The starting design is a 124-residue nanobody aimed at a FeoA family protein, and modelling finds no convincing way for it to sit on that target. Nothing here has been made or assayed, so all structures and binding effects are predictions. Numbering runs straight along each chain, with no antibody scheme.

Target: MSLLESGASAVVESLSFSRDMLQRLLELGIKPGVRFNVVLKNSDFIIKLDENRIAIDKVLCNNIIVSLA

Starting nanobody: QVQLVESVGGLVQPGDSLRLSCAASGPTLSILATAWFRQVPGKEREFVSHIDSDGGTDYADSVEGRFTISRDSAKRTVYLQMNTLAPEDTAAYYCAADALYEDTPDNFTLKLSWGQGTLVTVSS

Co-folded model of the target and the binder:
């Protein structure tokens, strides 16, 4: 995920986290198969997922595997 | 990792029924959710049905009332019962499952796995 540029579209392939963090990500709608757009890439990733904008910590990005859409 | 094997599809007449199965094999801690998608050549893959880990079901409007998703946890198999089939249901049907793996006691991987697809043809 950290290699994506602003404006990129991607699909979540896998999530590797603690059980509690997986639950939090799922509650946000971040799960395998979900498409999202990168809105901004600087200190954090701001993504657009449906109608929501979500800030994803740089540390979390390393454990979210995606494929380009 | 987990492998999903769809049943053989088929050629059927309008109004017929067909039951698809999606059997999971291989090592996994659990399967949280299973879904069916379908794709007509030249079009985007479309959602058909979903069954979550607690047994909640969801359907696309186009199939609600005609299709039923169910699960046999003992066999690690999910079924799609397709009734009142119409030519518009002709597509390649794919199952997909969210498989959970324990990498370490403190780290888990949730990953989507796809079957290879099976063709269902409803003659017109």
């Amino acid at each position: 995920m950290s290699l994506l540029e602003s404006g990129a579209s991607a699909v979540v392939e896998s999530l590797s986290f603690s059980r509690d963090m997986l639950q939090r990500l799922l509650e946000l709608g971040i799960k395998p198969g979900v498409r999202f757009n990168v809105v901004l890439k600087n200190s954090d990733f701001i993504i657009k997922l449906d109608e929501n904008r979500i800030a994803i910590d740089k540390v979390l990005c390393n454990n979210i595997i995606v494929s380009l859409a | 990792q987990v492998q999903l094997v769809e049943s053989v599809g088929g050629l059927v007449q309008p109004g017929d029924s067909l039951r698809l199965s999606c059997a999971a094999s291989g090592p996994t801690l659990s399967i949280l959710a299973t879904a069916w998608f379908r794709q007509v050549p030249g079009k985007e893959r479309e959602f058909v049905s979903h069954i979550d880990s607690d047994g909640g079901t969801d359907y696309a409007d186009s199939v609600e009332g005609r299709f039923t998703i169910s699960r046999d946890s003992a066999k690690r198999t999910v079924y799609l019962q397709m009734n009142t089939l119409a030519p518009e249901d002709t597509a390649a049907y794919y199952c997909a499952a969210d498989a959970l793996y324990e990498d370490t006691p403190d780290n888990f991987t949730l990953k989507l796995s796809w079957g290879q697809g099976t063709l269902v043809t409803v003659s017109s």

If I had to sum up the prediction for A33L/F108V in a word, it'd be better. The binder now settles into a pose, with Val108 in CDR3 hydrogen-bonding backbone to backbone with target Phe17 and resting against target Arg19. Leu33 in CDR1 makes no lasting contact, though the two mutations aren't tested separately. This becomes the parent sequence.

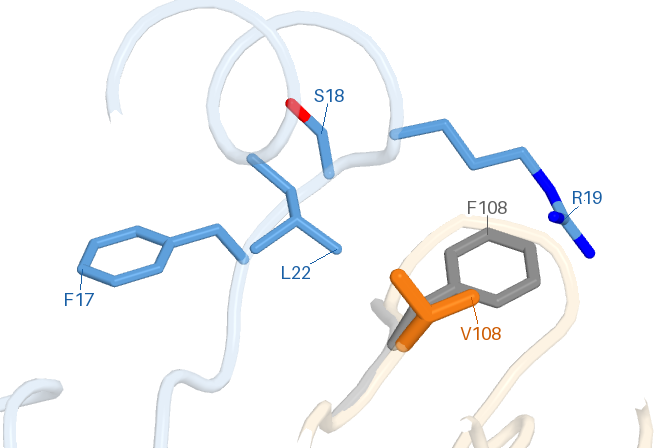
F108V beside target Phe17, Ser18, Arg19 and Leu22, with the old side chain gray, the new one orange and target residues blue. The close-ups each come from a single predicted structure, whose polar contacts are dashed; the description keeps to bonds found in a majority of the models.

The binder bearing L29I/D98E/T109Y is predicted to fall far short of the parent sequence. No reliable pose remains. Binder Leu29 and Asp98 only graze the target, whereas Thr109 hydrogen-bonds to target Ser16, so my suspect is the bulky tyrosine replacing it.

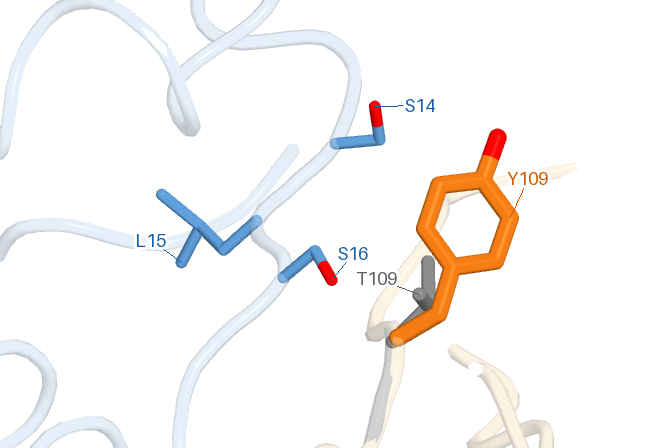
T109Y with target Ser14, Leu15 and Ser16.

Give the binder L112I and it will likely bind the target better. This CDR3 position keeps its backbone hydrogen bond to target Glu13, on a strand, and now also packs against Glu13 and Pro32. Moving the branch closer to the backbone seems to improve the fit, and Ile112 is carried forward.

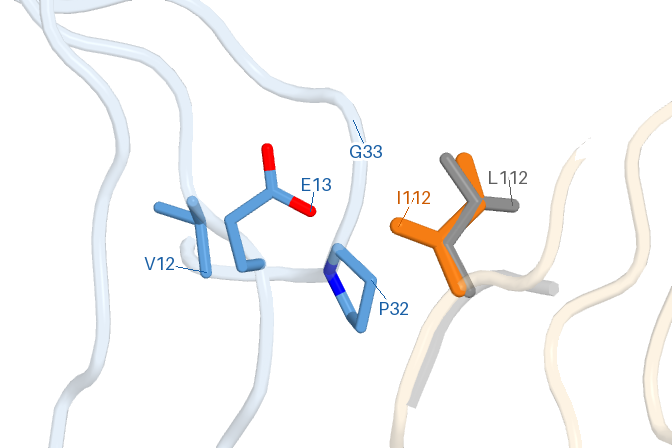
L112I with target Val12, Glu13, Pro32 and Gly33.

The D106S/N107K/I112F variant's computed affinity is far lower than the parent sequence's. It has no dependable pose. In the parent sequence, Asn107 lies against target Phe17 and Asp106 just brushes that area. A rigid ring may fit poorly in place of Ile112, but the blame can't be separated.

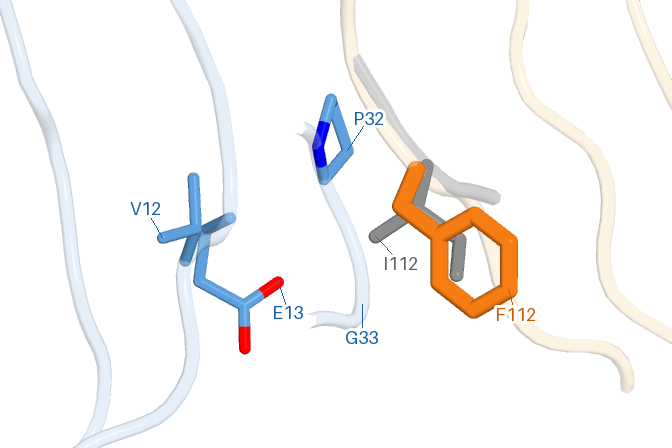
I112F with target Val12, Glu13, Pro32 and Gly33.

With D98I/T109N/L110W, predicted binding is greatly diminished. The model can no longer place the binder. The outgoing Leu110 pairs its backbone with target Leu15 and nestles against Pro32 and the helix residues Leu22 and Leu26. Tryptophan may be too large for that hydrophobic patch, although Thr109 is replaced as well.

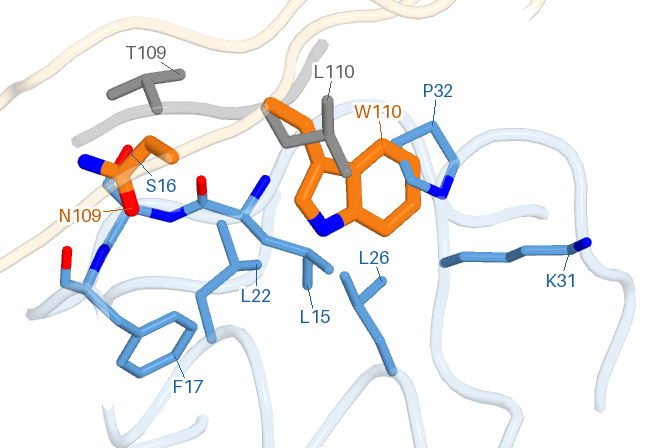
L110W/T109N laid onto the earlier design's pose, with target Leu15, Ser16, Phe17, Leu22, Leu26, Lys31 and Pro32.

Carrying L100I/N107D/I112Y, the nanobody is probably a much weaker binder than the parent sequence. Again the pose is unresolved. Binder Leu100 only skims target Arg19 and Leu22, so the other mutations look more consequential. Like the phenylalanine variant, this one pairs an aromatic at 112 with loss of Asn107, and either could be responsible.

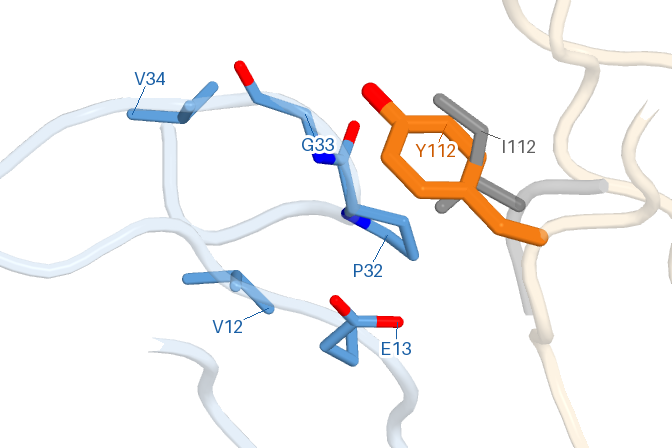
I112Y with target Val12, Glu13, Pro32, Gly33 and Val34.

My short verdict on D98L/N107G/V108I, as modelled, is much worse. No trustworthy pose emerges. Glycine removes the side chain that Asn107 offers target Phe17 and may loosen the loop, while isoleucine adds bulk where Val108 meets target Arg19. Both are plausible causes.

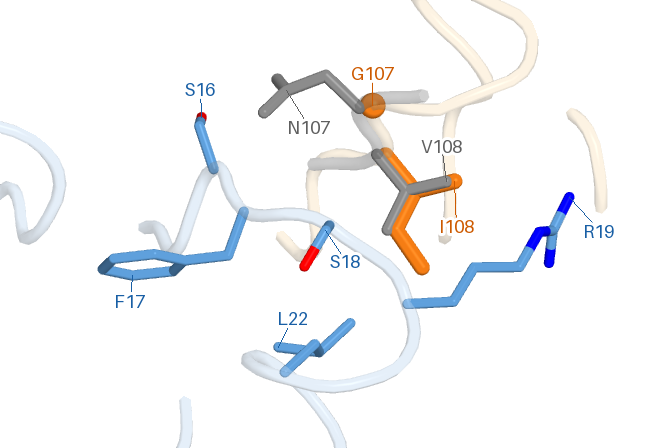
V108I/N107G with target Ser16, Phe17, Ser18, Arg19 and Leu22.

The binder bearing L110M/K111F is expected to underperform the parent sequence by a wide margin. Its placement becomes uncertain. Methionine is hydrophobic but lacks the branched shape Leu110 presents to the target's leucines, and phenylalanine puts a ring where flexible Lys111 lies against polar target Ser14.

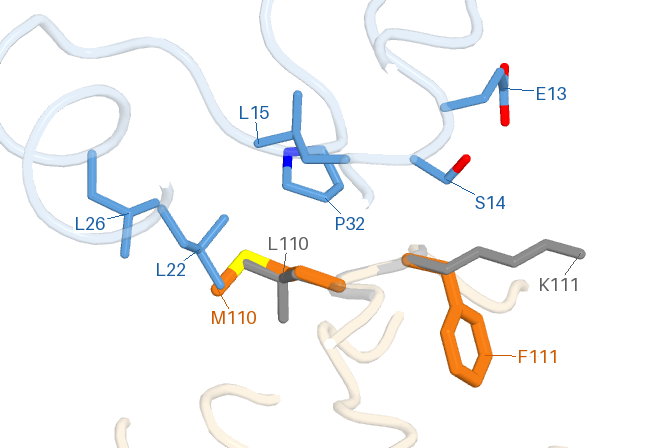
L110M/K111F with target Glu13, Ser14, Leu15, Leu22, Leu26 and Pro32.

If the binder gets S53T/D54G/D98R, the model expects it to bind better. Where Asp98 hardly reaches target Pro32, the longer Arg98 packs along Lys31 and Pro32 and hydrogen-bonds to the Pro32 backbone. The CDR2 positions 53 and 54 have no stable contact before or after, so arginine is the likeliest contributor, though it isn't isolated. All three join the parent sequence.

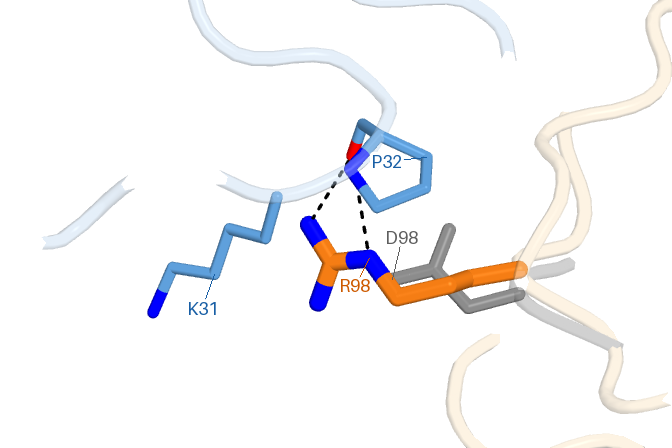
D98R with target Lys31 and Pro32.

Seemingly, the I112R variant's modelled affinity is higher than the parent sequence's. Arg112 keeps the backbone bond to target Glu13, adds a salt bridge to its carboxylate, and packs on Gly33 instead of Pro32. Charge pairing appears to be worth more here than isoleucine's packing, and the arginine is kept.

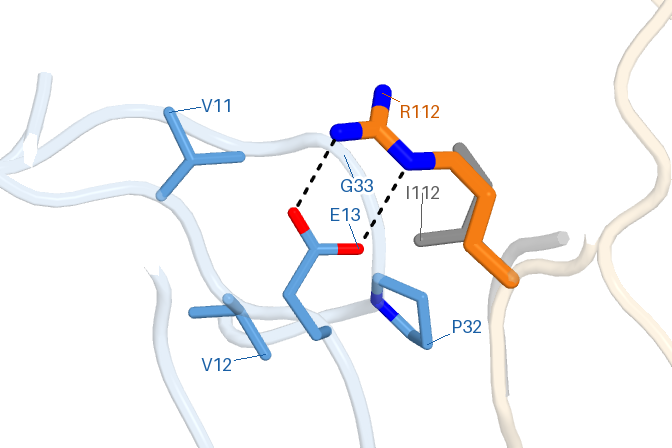
I112R with target Val11, Val12, Glu13, Pro32 and Gly33.

With L29P, predicted binding is roughly preserved. CDR1 loses its faint touch on target Arg19, while binder Glu102 gains some packing against that residue. Position 29 seems peripheral, and the parent sequence keeps its leucine.

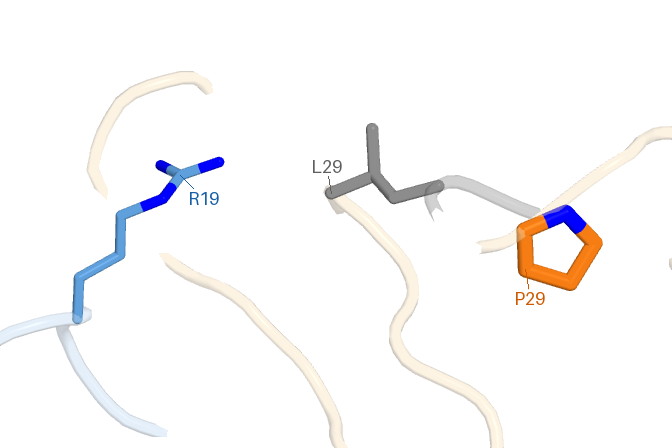
L29P with target Arg19.

Carrying R112Q, the nanobody is probably a far weaker binder than the parent sequence. Gln112 retains the backbone bond to target Glu13 and packs on Pro32, but the salt bridge and Gly33 contact are gone. A long polar side chain apparently can't stand in for the positive charge.

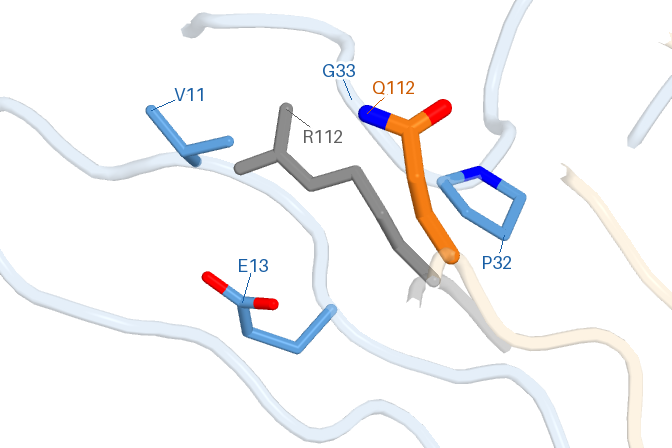
R112Q with target Val11, Glu13, Pro32 and Gly33.

I'd sum up the forecast for R98A/L110F/R112L as much worse. The pose is no longer credible. Alanine can't make Arg98's hydrogen bond to target Pro32, leucine can't form a salt bridge with target Glu13, and phenylalanine may crowd the patch Leu110 occupies. Losing Arg98 does remove a positive charge close to target Lys31, but any relief seems swamped.

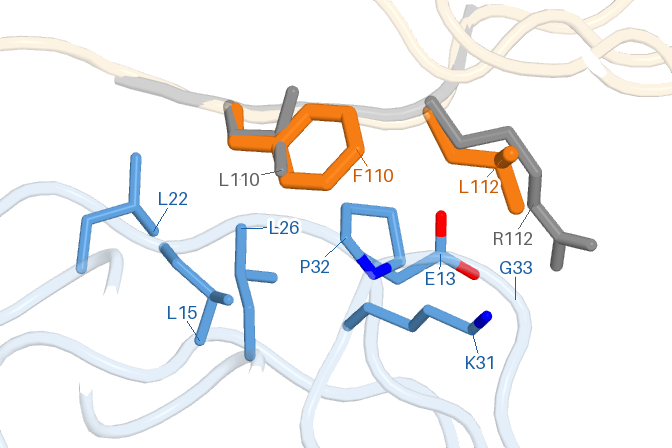
L110F/R112L with target Glu13, Leu15, Leu22, Leu26, Lys31, Pro32 and Gly33.

The binder bearing R98V/V108D/K111N underperforms the parent sequence in the model. Asp108 keeps the backbone bond to target Phe17 and forms a salt bridge with Arg19, but binder Glu102 loses its own bridge to that arginine, so one charge pair just replaces another. Val98 touches target Pro32 without a hydrogen bond, and Leu110 slips off target Leu22. Asn111 still meets target Ser14 and Asn107 gains a hydrogen bond to the target's Ser18 backbone, which seemingly isn't enough.

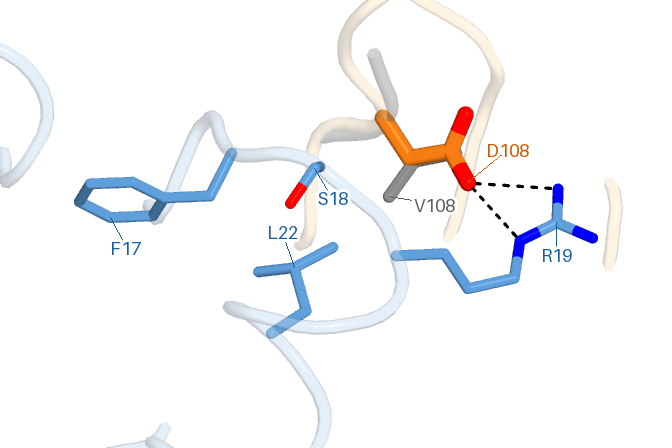
V108D with target Phe17, Ser18, Arg19 and Leu22.

Give the binder T109V and it will likely bind the target worse. Valine is nearly threonine's shape and packs against target Ser16, but has no hydroxyl to hydrogen-bond with it. Binder Asn107 again picks up the target's Ser18 backbone without making up the difference. This single swap is good evidence that the hydroxyl matters.

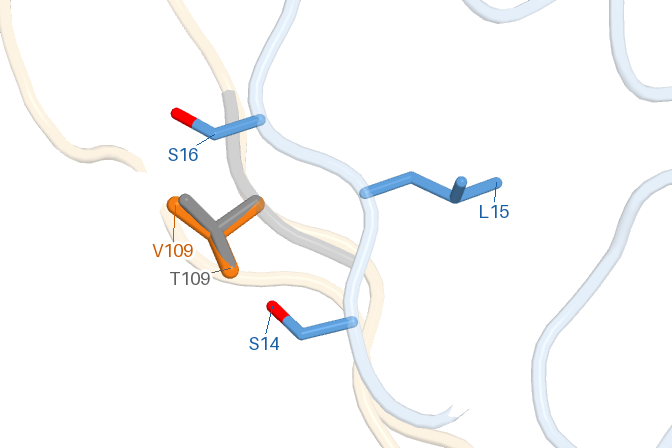
T109V with target Ser14, Leu15 and Ser16.

The L33A/L100I/N107R variant's affinity appears far lower than the parent sequence's in the prediction. Arg107 gives up asparagine's contact with target Phe17, instead lying against Ser16 and hydrogen-bonding to Asn63. Ile100 loses a marginal touch, and position 33 stays out of steady contact. Leaving Phe17 may be costly, but the contacts don't fully explain so large a drop.

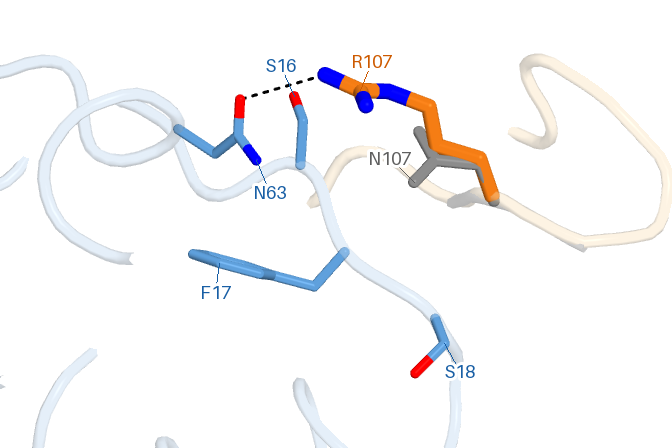
N107R with target Ser16, Phe17, Ser18 and Asn63.

With R112G, computed binding is sharply diminished. Gly112 only grazes target Glu13 and Pro32, losing both the salt bridge and the backbone bond that isoleucine and glutamine keep. Glycine's flexibility probably lets this end of the paired segment fray.

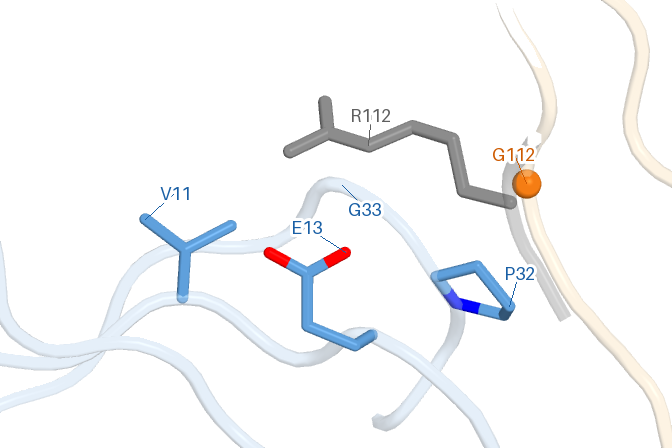
R112G with target Val11, Glu13, Pro32 and Gly33.

Carrying R98Y/T109A, the nanobody is probably a much weaker binder than the parent sequence. Tyr98 packs on target Pro32 with no hydrogen bond, and Ala109 can't bond to target Ser16. The loop seems to shift, as binder Asp103 and Asn107 find new contacts at Ser16 and Ser18. Meanwhile Glu102 loses its bridge to target Arg19, and Arg112 loses both its backbone bond and its bridge to target Glu13.

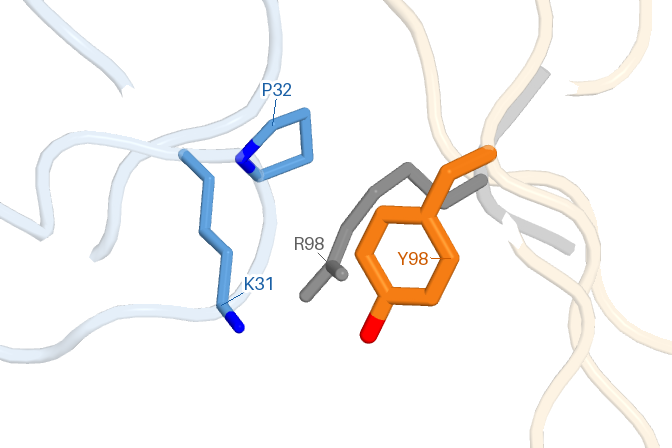
R98Y with target Lys31 and Pro32.

The best design overall carries A33L/S53T/D54G/D98R/F108V/L112R. It is predicted to bind far better than the start, with moderate confidence in the interface.

Final nanobody: QVQLVESVGGLVQPGDSLRLSCAASGPTLSILLTAWFRQVPGKEREFVSHIDTGGGTDYADSVEGRFTISRDSAKRTVYLQMNTLAPEDTAAYYCAARALYEDTPDNVTLKRSWGQGTLVTVSS

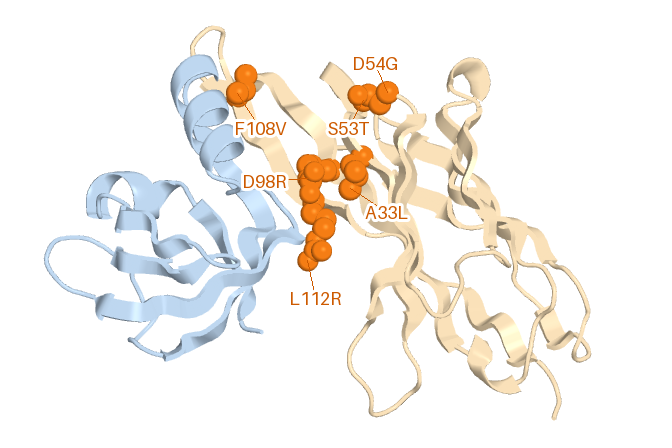
The whole final complex, with the target pale blue, the binder pale orange and side chains that differ from the start as orange spheres.

The predictions favor a CDR3 that runs alongside the target's strand, with binder positions 108, 110 and 112 pairing backbone to backbone with target Phe17, Leu15 and Glu13. On that register they favor a compact valine at 108, threonine's hydroxyl at 109 for target Ser16, leucine at 110 for the Leu22, Leu26 and Pro32 patch, and arginine at 112 for Glu13's charge. Around it, binder Arg98 reaches the target's Pro32 backbone and Glu102 pairs with target Arg19, while Asn107 and Lys111 rest on target Phe17 and Ser14. The single-mutation evidence is at 109 and 112, so the other preferences are more tentative.

The models argue against removing the hydroxyl at 109, or replacing the arginine at 112 with glutamine or glycine. Every variant that puts an aromatic ring at 109 through 112, or replaces Asn107 or Leu110, also fares badly, though always alongside other mutations. A new salt bridge or hydrogen bond is not expected to help much if it displaces one the binder already has.